# Mutational analysis of a minibinder against Mycoplasma pneumoniae MsrB

A site built mostly from loops, in which exposed backbone lies among prolines, aromatic rings and charged groups, asks a binder to cover nonpolar surface while keeping polar atoms satisfied. Peptide methionine sulfoxide reductase MsrB from Mycoplasma pneumoniae poses this problem to an 85-residue helical minibinder. All structures and changes in binding are computed, and none is confirmed by measurement.

Target sequence: MSKYQKKSDGELKRTLTKLQYDVTQNAHTEPPYTNEYNRHYEKGIYVDITSGEPLFISTDKFKSGCGWPAFTKPISQDLIANYRDESHGMIRTEVRAKNSNSHLGHVFRDGPEEHGGLRYCINSAALKFIPFAEMESAGYGEYLKLFKESN

Starting binder: SEQDRRDKREIIRLLRRLYRSRDREEKMRITEELIRFVRRIIRRLKKNTAGYSGLLESALHILDQLKAGEDVNIWIKLILEEWEQ

Structure prediction before any mutation:
């Protein structure tokens, strides 16, 4: 059992914006380009806004031009569940946080080839950013090791 | 990928025309043209192949906003700024 537990539906409705709730619980897609993390490249981690579980790290974030935050991979593959999505008359791969079952976005195969060719296109509304400098005090100290520092 | 480049150029062209249009009937005609073009791309990609792009994804969002009766000009401007660089 993960130490990160999804908040109750009542708590989610009380603490999340309507957009955050609709994205994570009803698989809505937020607007492109103006969302909080689209052009955000500060050092830190992105956690599941419904559970606090770390999902993505800033060093895997890249500029894709798609209008939503894009990552080459999650922190670990076992954090993500993939589902077939046939909306809009085409087949896409939906990604959800495995532990919370909250909708995150989609994964595509048009990412940077040198980093595995994948683009995790994630709604900002599904994420909360924790700056590197605040990770220890926020309870994420064990994840500081993910930021590779050359010796 | 030559086809992907042609598709991207055409989406850009259609979005630019839509952004510049000031006539409601012209906007509707361009929107119909964009719908038809996007549907053609989707038919080609129904195997969930590597041809899917962020620009196509953005165009789909524009079309959804138009169906909802929303003003899309700010979104089009942002898309054009991103993809014309």
């Amino acid at each position: 059992m993960s130490k990160y537990q999804k908040k109750s539906d009542g708590e989610l409705k009380r603490t999340l914006t309507k957009l955050q709730y609709d994205v994570t619980q009803n698989a809505h897609t937020e607007p492109p380009y103006t969302n909080e993390y689209n052009r955000h490249y500060e050092k830190g981690i992105y956690v599941d806004i419904t559970s606090g579980e770390p999902l993505f790290i800033s060093t895997d974030k890249f500029k894709s031009g798609c209008g939503w935050p894009a990552f080459t991979k999650p922190i670990s593959q076992d954090l993500i569940a993939n589902y077939r999505d046939e909306s809009h008359g085409m087949i896409r791969t939906e990604v959800r946080a495995k532990n919370s079952n909250s909708h995150l976005g989609h994964v595509f195969r048009d990412g940077p080839e040198e980093h595995g060719g994948l683009r995790y296109c994630i709604n900002s509304a599904a994420l909360k950013f924790i700056p590197f400098a605040e990770m220890e005090s926020a309870g994420y100290g064990e994840y500081l090791k993910l930021f590779k520092e050359s010796n | 990928s030559e086809q992907d480049r042609r598709d991207k150029r055409e989406i850009i062209r259609l979005l630019r025309r839509l952004y510049r249009s000031r006539d409601r009937e012209e906007k509707m005609r361009i929107t119909e043209e964009l719908i038809r073009f996007v549907r053609r791309i989707i038919r080609r990609l129904k195997k969930n192949t590597a041809g899917y792009s962020g620009l196509l994804e953005s165009a789909l969002h524009i079309l959804d906003q138009l169906k909802a009766g929303e003003d899309v000009n700010i979104w089009i401007k942002l898309i054009l700024e991103e993809w014309e660089q």

Each candidate is made from, and compared with, the best design so far, called the reference. Mutations always refer to the binder.

(1) Ile42Trp in helix 2, Ala50Asn in helix 3 and Leu78Trp in helix 4 enlarge three side chains. The starting binder has no reliable pose, so their original contacts are unknown. All told, the candidate is predicted to bind about as strongly as the reference. Its placement is also uncertain, and it is set aside.

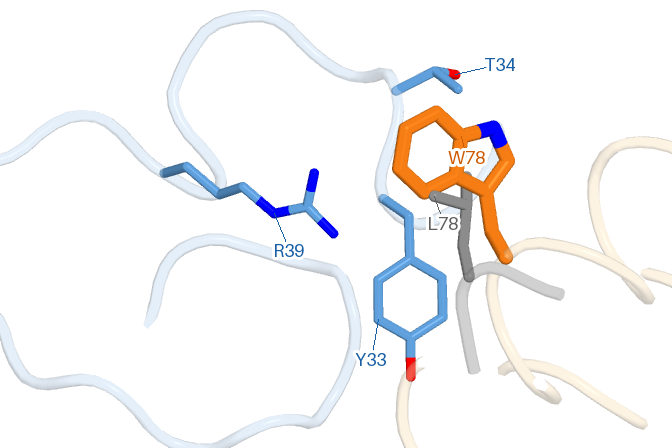
Leu78Trp is shown with target Tyr33, Thr34 and Arg39, with the old side chain gray, the new one orange and target residues blue. Here and below, any dashes link polar atoms that lie close in one sampled model; the text goes by what most predictions agree on, which may be fewer bonds.

(2) Asn48Val alters a loop, while Glu82Gly and Trp83Gln remove a charge and an aromatic group from helix 4. The predicted affinity trails that of the reference. Glycine may destabilize the helix, but no dependable pose is available to explain the result.

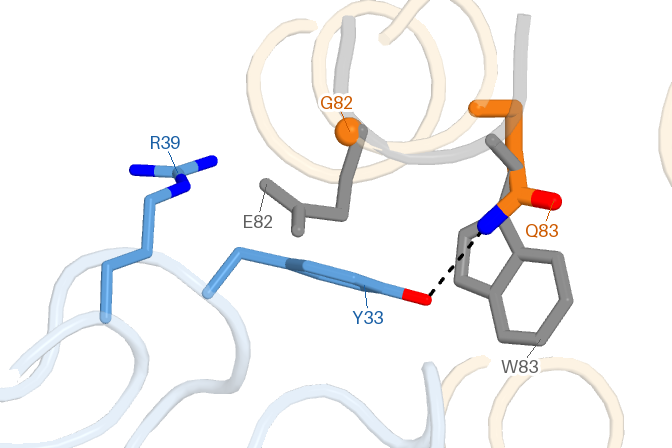
Trp83Gln and Glu82Gly are shown with target Tyr33 and Arg39, with the old binder laid onto the new pose.

(3) Three changes are made to the starting binder: Gly54Glu and His61Ala in helix 3, and Leu78Met. The computed outcome for binding is a decline. Contacts again cannot be assigned.

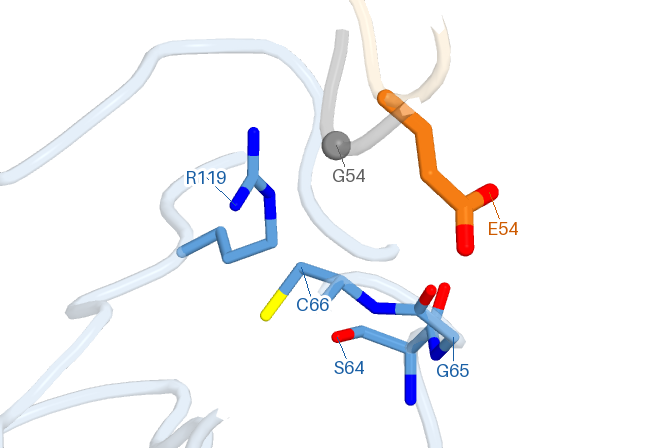
Gly54Glu is shown with target Ser64, Gly65, Cys66 and Arg119.

(4) Ile42Gln, Gly54Lys and Glu82Trp introduce an amide, a positive charge and an indole. Against this target, the candidate is modelled as a worse binder than the reference. Its pose remains unresolved, and the starting design stays.

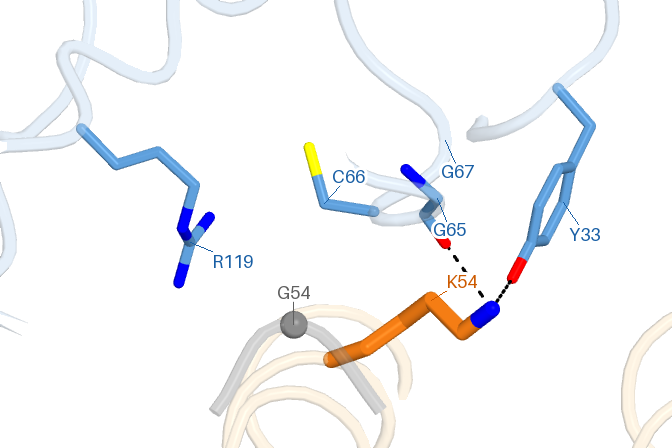
Gly54Lys is shown with target Tyr33, Cys66 and Arg119.

(5) Gly54His and His61Tyr change helix 3, and Trp83Thr trims helix 4. With these mutations, predicted binding improves, and the candidate becomes the reference. A credible pose emerges, in which binder His54 hydrogen-bonds to the backbone of target Ser64 and lies against Ser64, Gly65, Cys66 and Arg119. Binder Tyr61 covers the target loop of Thr29, Glu30, Pro31 and Pro32, while Thr83 only grazes target Tyr33. Aromatic rings often pair well with proline, which may help here, but no single mutation can be credited.

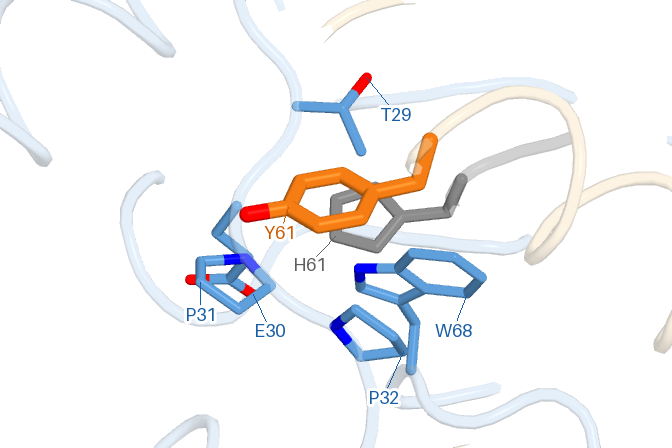
His61Tyr is shown with target Thr29 to Pro32 and Trp68.

(6) Met28Ile changes a helix 2 residue with no stable target contact, Ala50Met extends one that brushes target Asp110, and Tyr61Trp enlarges the ring on the proline loop. With these built in, the binder is expected to be a far tighter partner, and all three are carried forward. Binder Trp61 keeps the loop packing and adds hydrogen bonds to the backbone of target Thr29 and Glu30. Binder Met50 reaches target Phe62, Ser64, Asp110 and Arg119, while Ile28 stays unengaged. Elsewhere, binder Glu57 switches its salt bridge from target Arg119 to Arg92. Fuller packing at positions 50 and 61 plausibly contributes, although their effects are not separated.

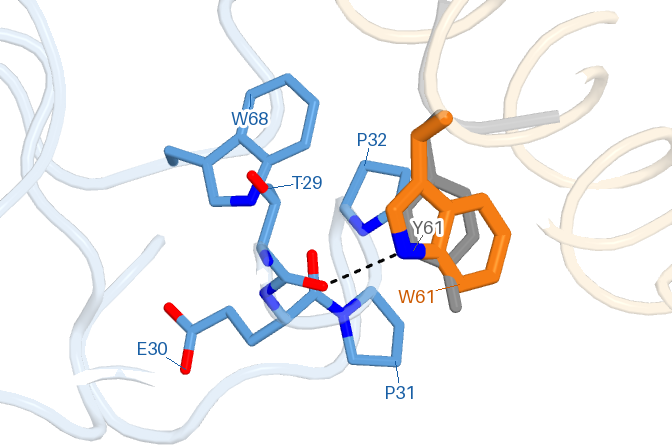
Tyr61Trp is shown with target Thr29 to Pro32 and Trp68.

(7) His54Gly, Leu60Trp and Trp61His all fall in helix 3. In the reference, His54 hydrogen-bonds to target Tyr33 and the Gly67 backbone and touches Cys66, Leu60 rests on target His88 and Met90, and Trp61 covers the proline loop. Overall, the candidate is predicted to bind more weakly. Binder His61 retains only the prolines, Trp60 retains only target His88, and Gly54 makes glancing contacts. Binder Trp75 also loses its hydrogen bonds to the target. These losses probably outweigh new contacts, including a salt bridge from binder Lys47 to target Glu113.

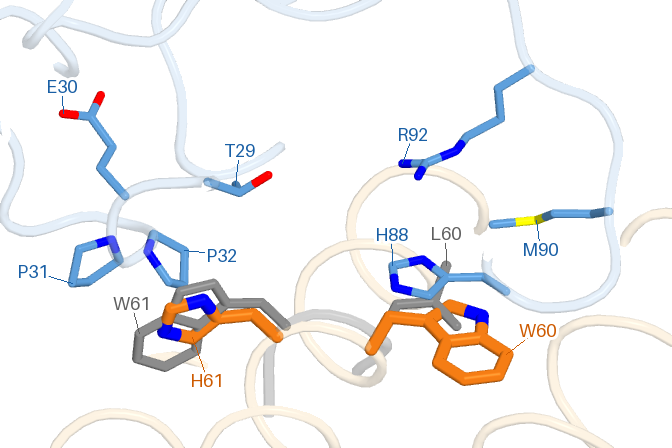
Trp61His and Leu60Trp are shown with target Thr29 to Pro32, His88, Met90 and Arg92.

(8) Leu56Met replaces a helix 3 residue lying against target Met90. The computed affinity roughly equals that of the reference, which is retained. The new methionine meets the same partner, suggesting that either nonpolar side chain serves.

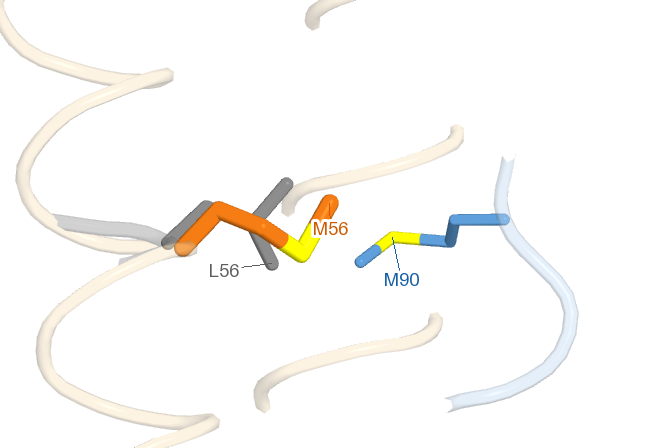
Leu56Met is shown with target Met90.

(9) His54Gly removes the ring beside target Tyr33, and Leu60Ile reshapes the side chain on target His88 and Met90. Trp75Tyr replaces a helix 4 indole that covers target Pro31 and Pro32 and hydrogen-bonds to Thr34 and the Pro32 backbone. The predicted outcome is a large decline. Binder Ile60 keeps both partners, but Tyr75 meets only target Pro31 and Gly54 scarcely engages. The pose shifts, and binder Met50 loses target Phe62, Ser64 and Asp110. This displacement may explain the decline, but this candidate alone cannot identify its cause.

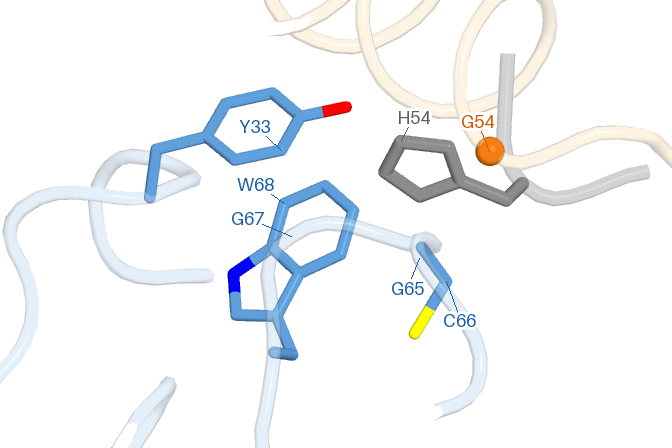
His54Gly is shown with target Tyr33 and Gly65 to Trp68.

(10) Trp75Tyr alone replaces the same indole over the target's prolines. The candidate is modelled as about as good a binder as the reference, which stays. Binder Tyr75 sits against target Pro31 and Thr34 without the former hydrogen bonds, so those bonds appear dispensable.

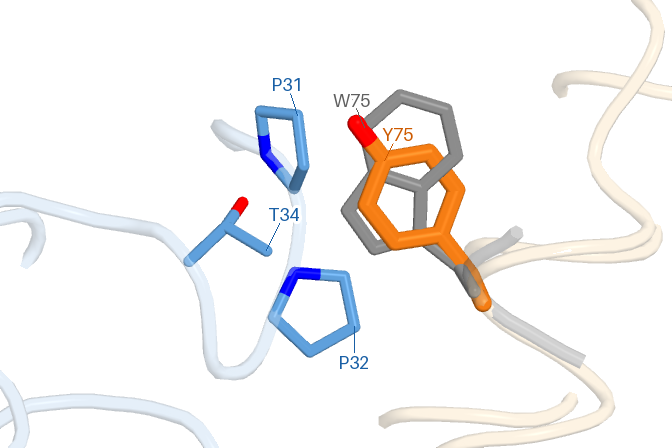
Trp75Tyr is shown with target Pro31, Pro32 and Thr34.

(11) Ser53Gln lengthens a helix 3 residue that hydrogen-bonds to target Asp110 and Arg119. Ser58Thr branches one that skims target Pro32, Tyr33 and Trp68, and Trp61Gln replaces the indole on the proline loop. Predicted binding suffers greatly, and the binder can no longer be placed reliably. Lost aromatic packing and crowding at the serine positions are both possible causes.

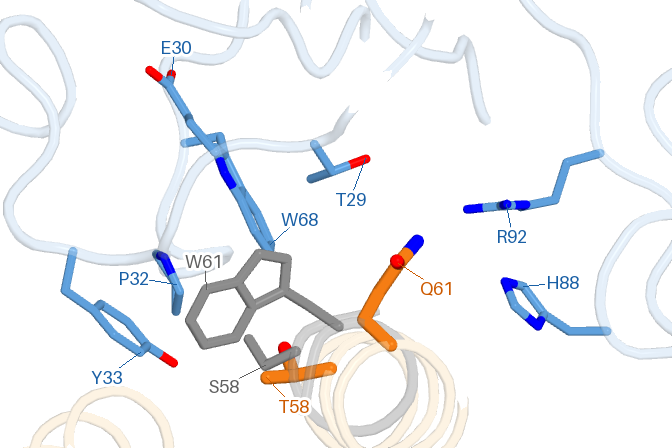
Trp61Gln and Ser58Thr are shown with target Thr29, Glu30, Pro32, Tyr33 and Trp68.

(12) His54Gly and Trp75Tyr again replace the rings at target Tyr33 and the prolines, now with Thr83Trp at a position lacking stable contact. With this combination, the target is expected to find the binder a slightly tighter partner, and it becomes the reference. Binder Gly54 lightly touches target Cys66, Trp68 and Arg119, Tyr75 meets target Pro31 and Thr34, and Trp83 remains unengaged. These contacts do not explain the gain. The comparison casts suspicion on Leu60Ile in candidate 9, although position 83 also differs.

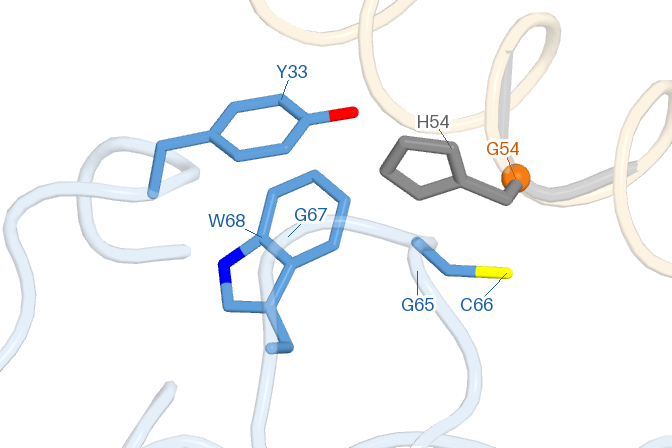
His54Gly is shown with target Tyr33 and Gly65 to Trp68.

(13) Ser58Glu lengthens a helix 3 side chain that only just reaches target Pro32, Tyr33, Cys66 and Trp68. All told, the candidate is predicted to bind slightly more strongly, and the mutation is kept. Binder Glu58 lies against target Tyr33 and Trp68 and hydrogen-bonds to Tyr33 and the Gly67 backbone. Binder Trp61 also gains contact with target Trp68. Glutamate's reach probably lets it satisfy the polar partners once served by binder His54.

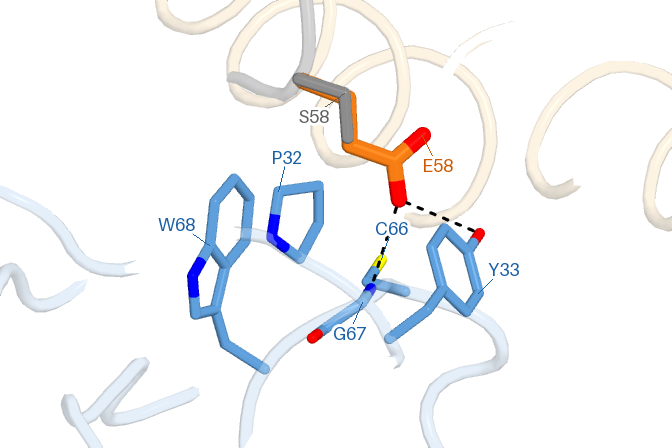
Ser58Glu is shown with target Pro32, Tyr33, Cys66, Gly67 and Trp68.

(14) Glu26Arg reverses a helix 2 charge with no lasting target contact. Met50Ala shortens the side chain on target Phe62, Ser64, Asp110 and Arg119, and Trp61Asn replaces the ring spanning the target's proline loop and Trp68. The computed affinity falls far below that of the reference, and no trustworthy pose remains. Removing two large packing groups together is the likely cause.

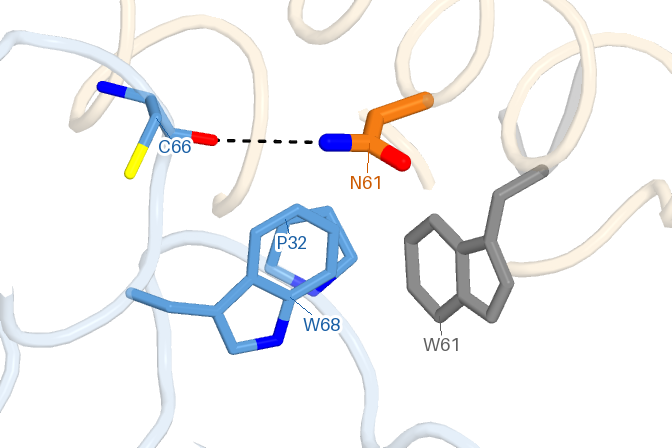
Trp61Asn is shown with target Pro32, Cys66 and Trp68, with the old binder laid onto the new pose.

(15) One change is made to helix 4: Ile79Val, at a residue resting on target Tyr33. The predicted outcome is essentially no change, and the reference stays. Valine keeps the contact, so the extra carbon seems unnecessary.

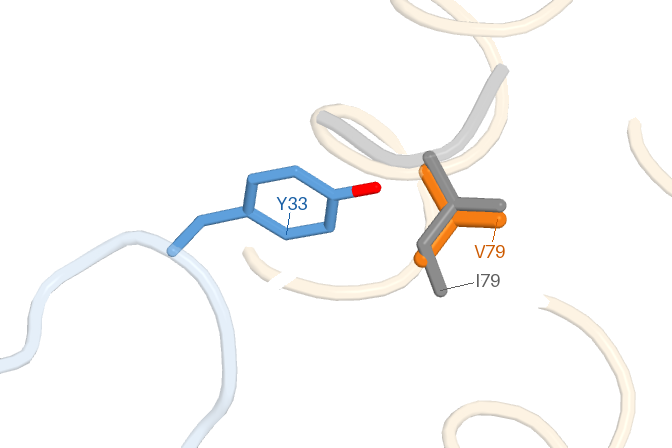
Ile79Val is shown with target Tyr33.

The best design overall is candidate 13, which differs from the start by Met28Ile, Ala50Met, Ser58Glu, His61Trp and Trp75Tyr. It has a confidently modelled interface and is predicted to bind far better than the starting binder.

Final binder: SEQDRRDKREIIRLLRRLYRSRDREEKIRITEELIRFVRRIIRRLKKNTMGYSGLLEEALWILDQLKAGEDVNIYIKLILEEWEQ

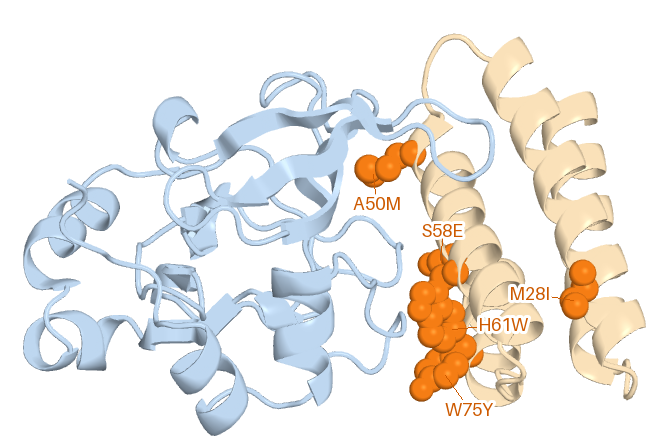
The final complex is shown with the target pale blue, the binder pale orange and side chains that differ from the start as orange spheres.

The predictions favor an interface carried by binder helix 3, with tryptophan at 61 over the target's proline loop and methionine at 50 reaching target Phe62, although neither is tested alone. They also favor polar side chains matched to their partners: Glu58 for target Tyr33 and the Gly67 backbone, Ser53 for target Asp110 and Arg119, Glu57 for target Arg92, and Asp64 for target His88. Binder Leu60 covers target His88 and Met90.

The surrounding binder positions appear more tolerant, accepting leucine or methionine at 56, tryptophan or tyrosine at 75, and isoleucine or valine at 79, while glycine can suffice at 54. On the evidence of combined mutations, the predictions argue against smaller polar residues at 61, alanine at 50, tryptophan or isoleucine at 60, and glutamine at 53 paired with threonine at 58.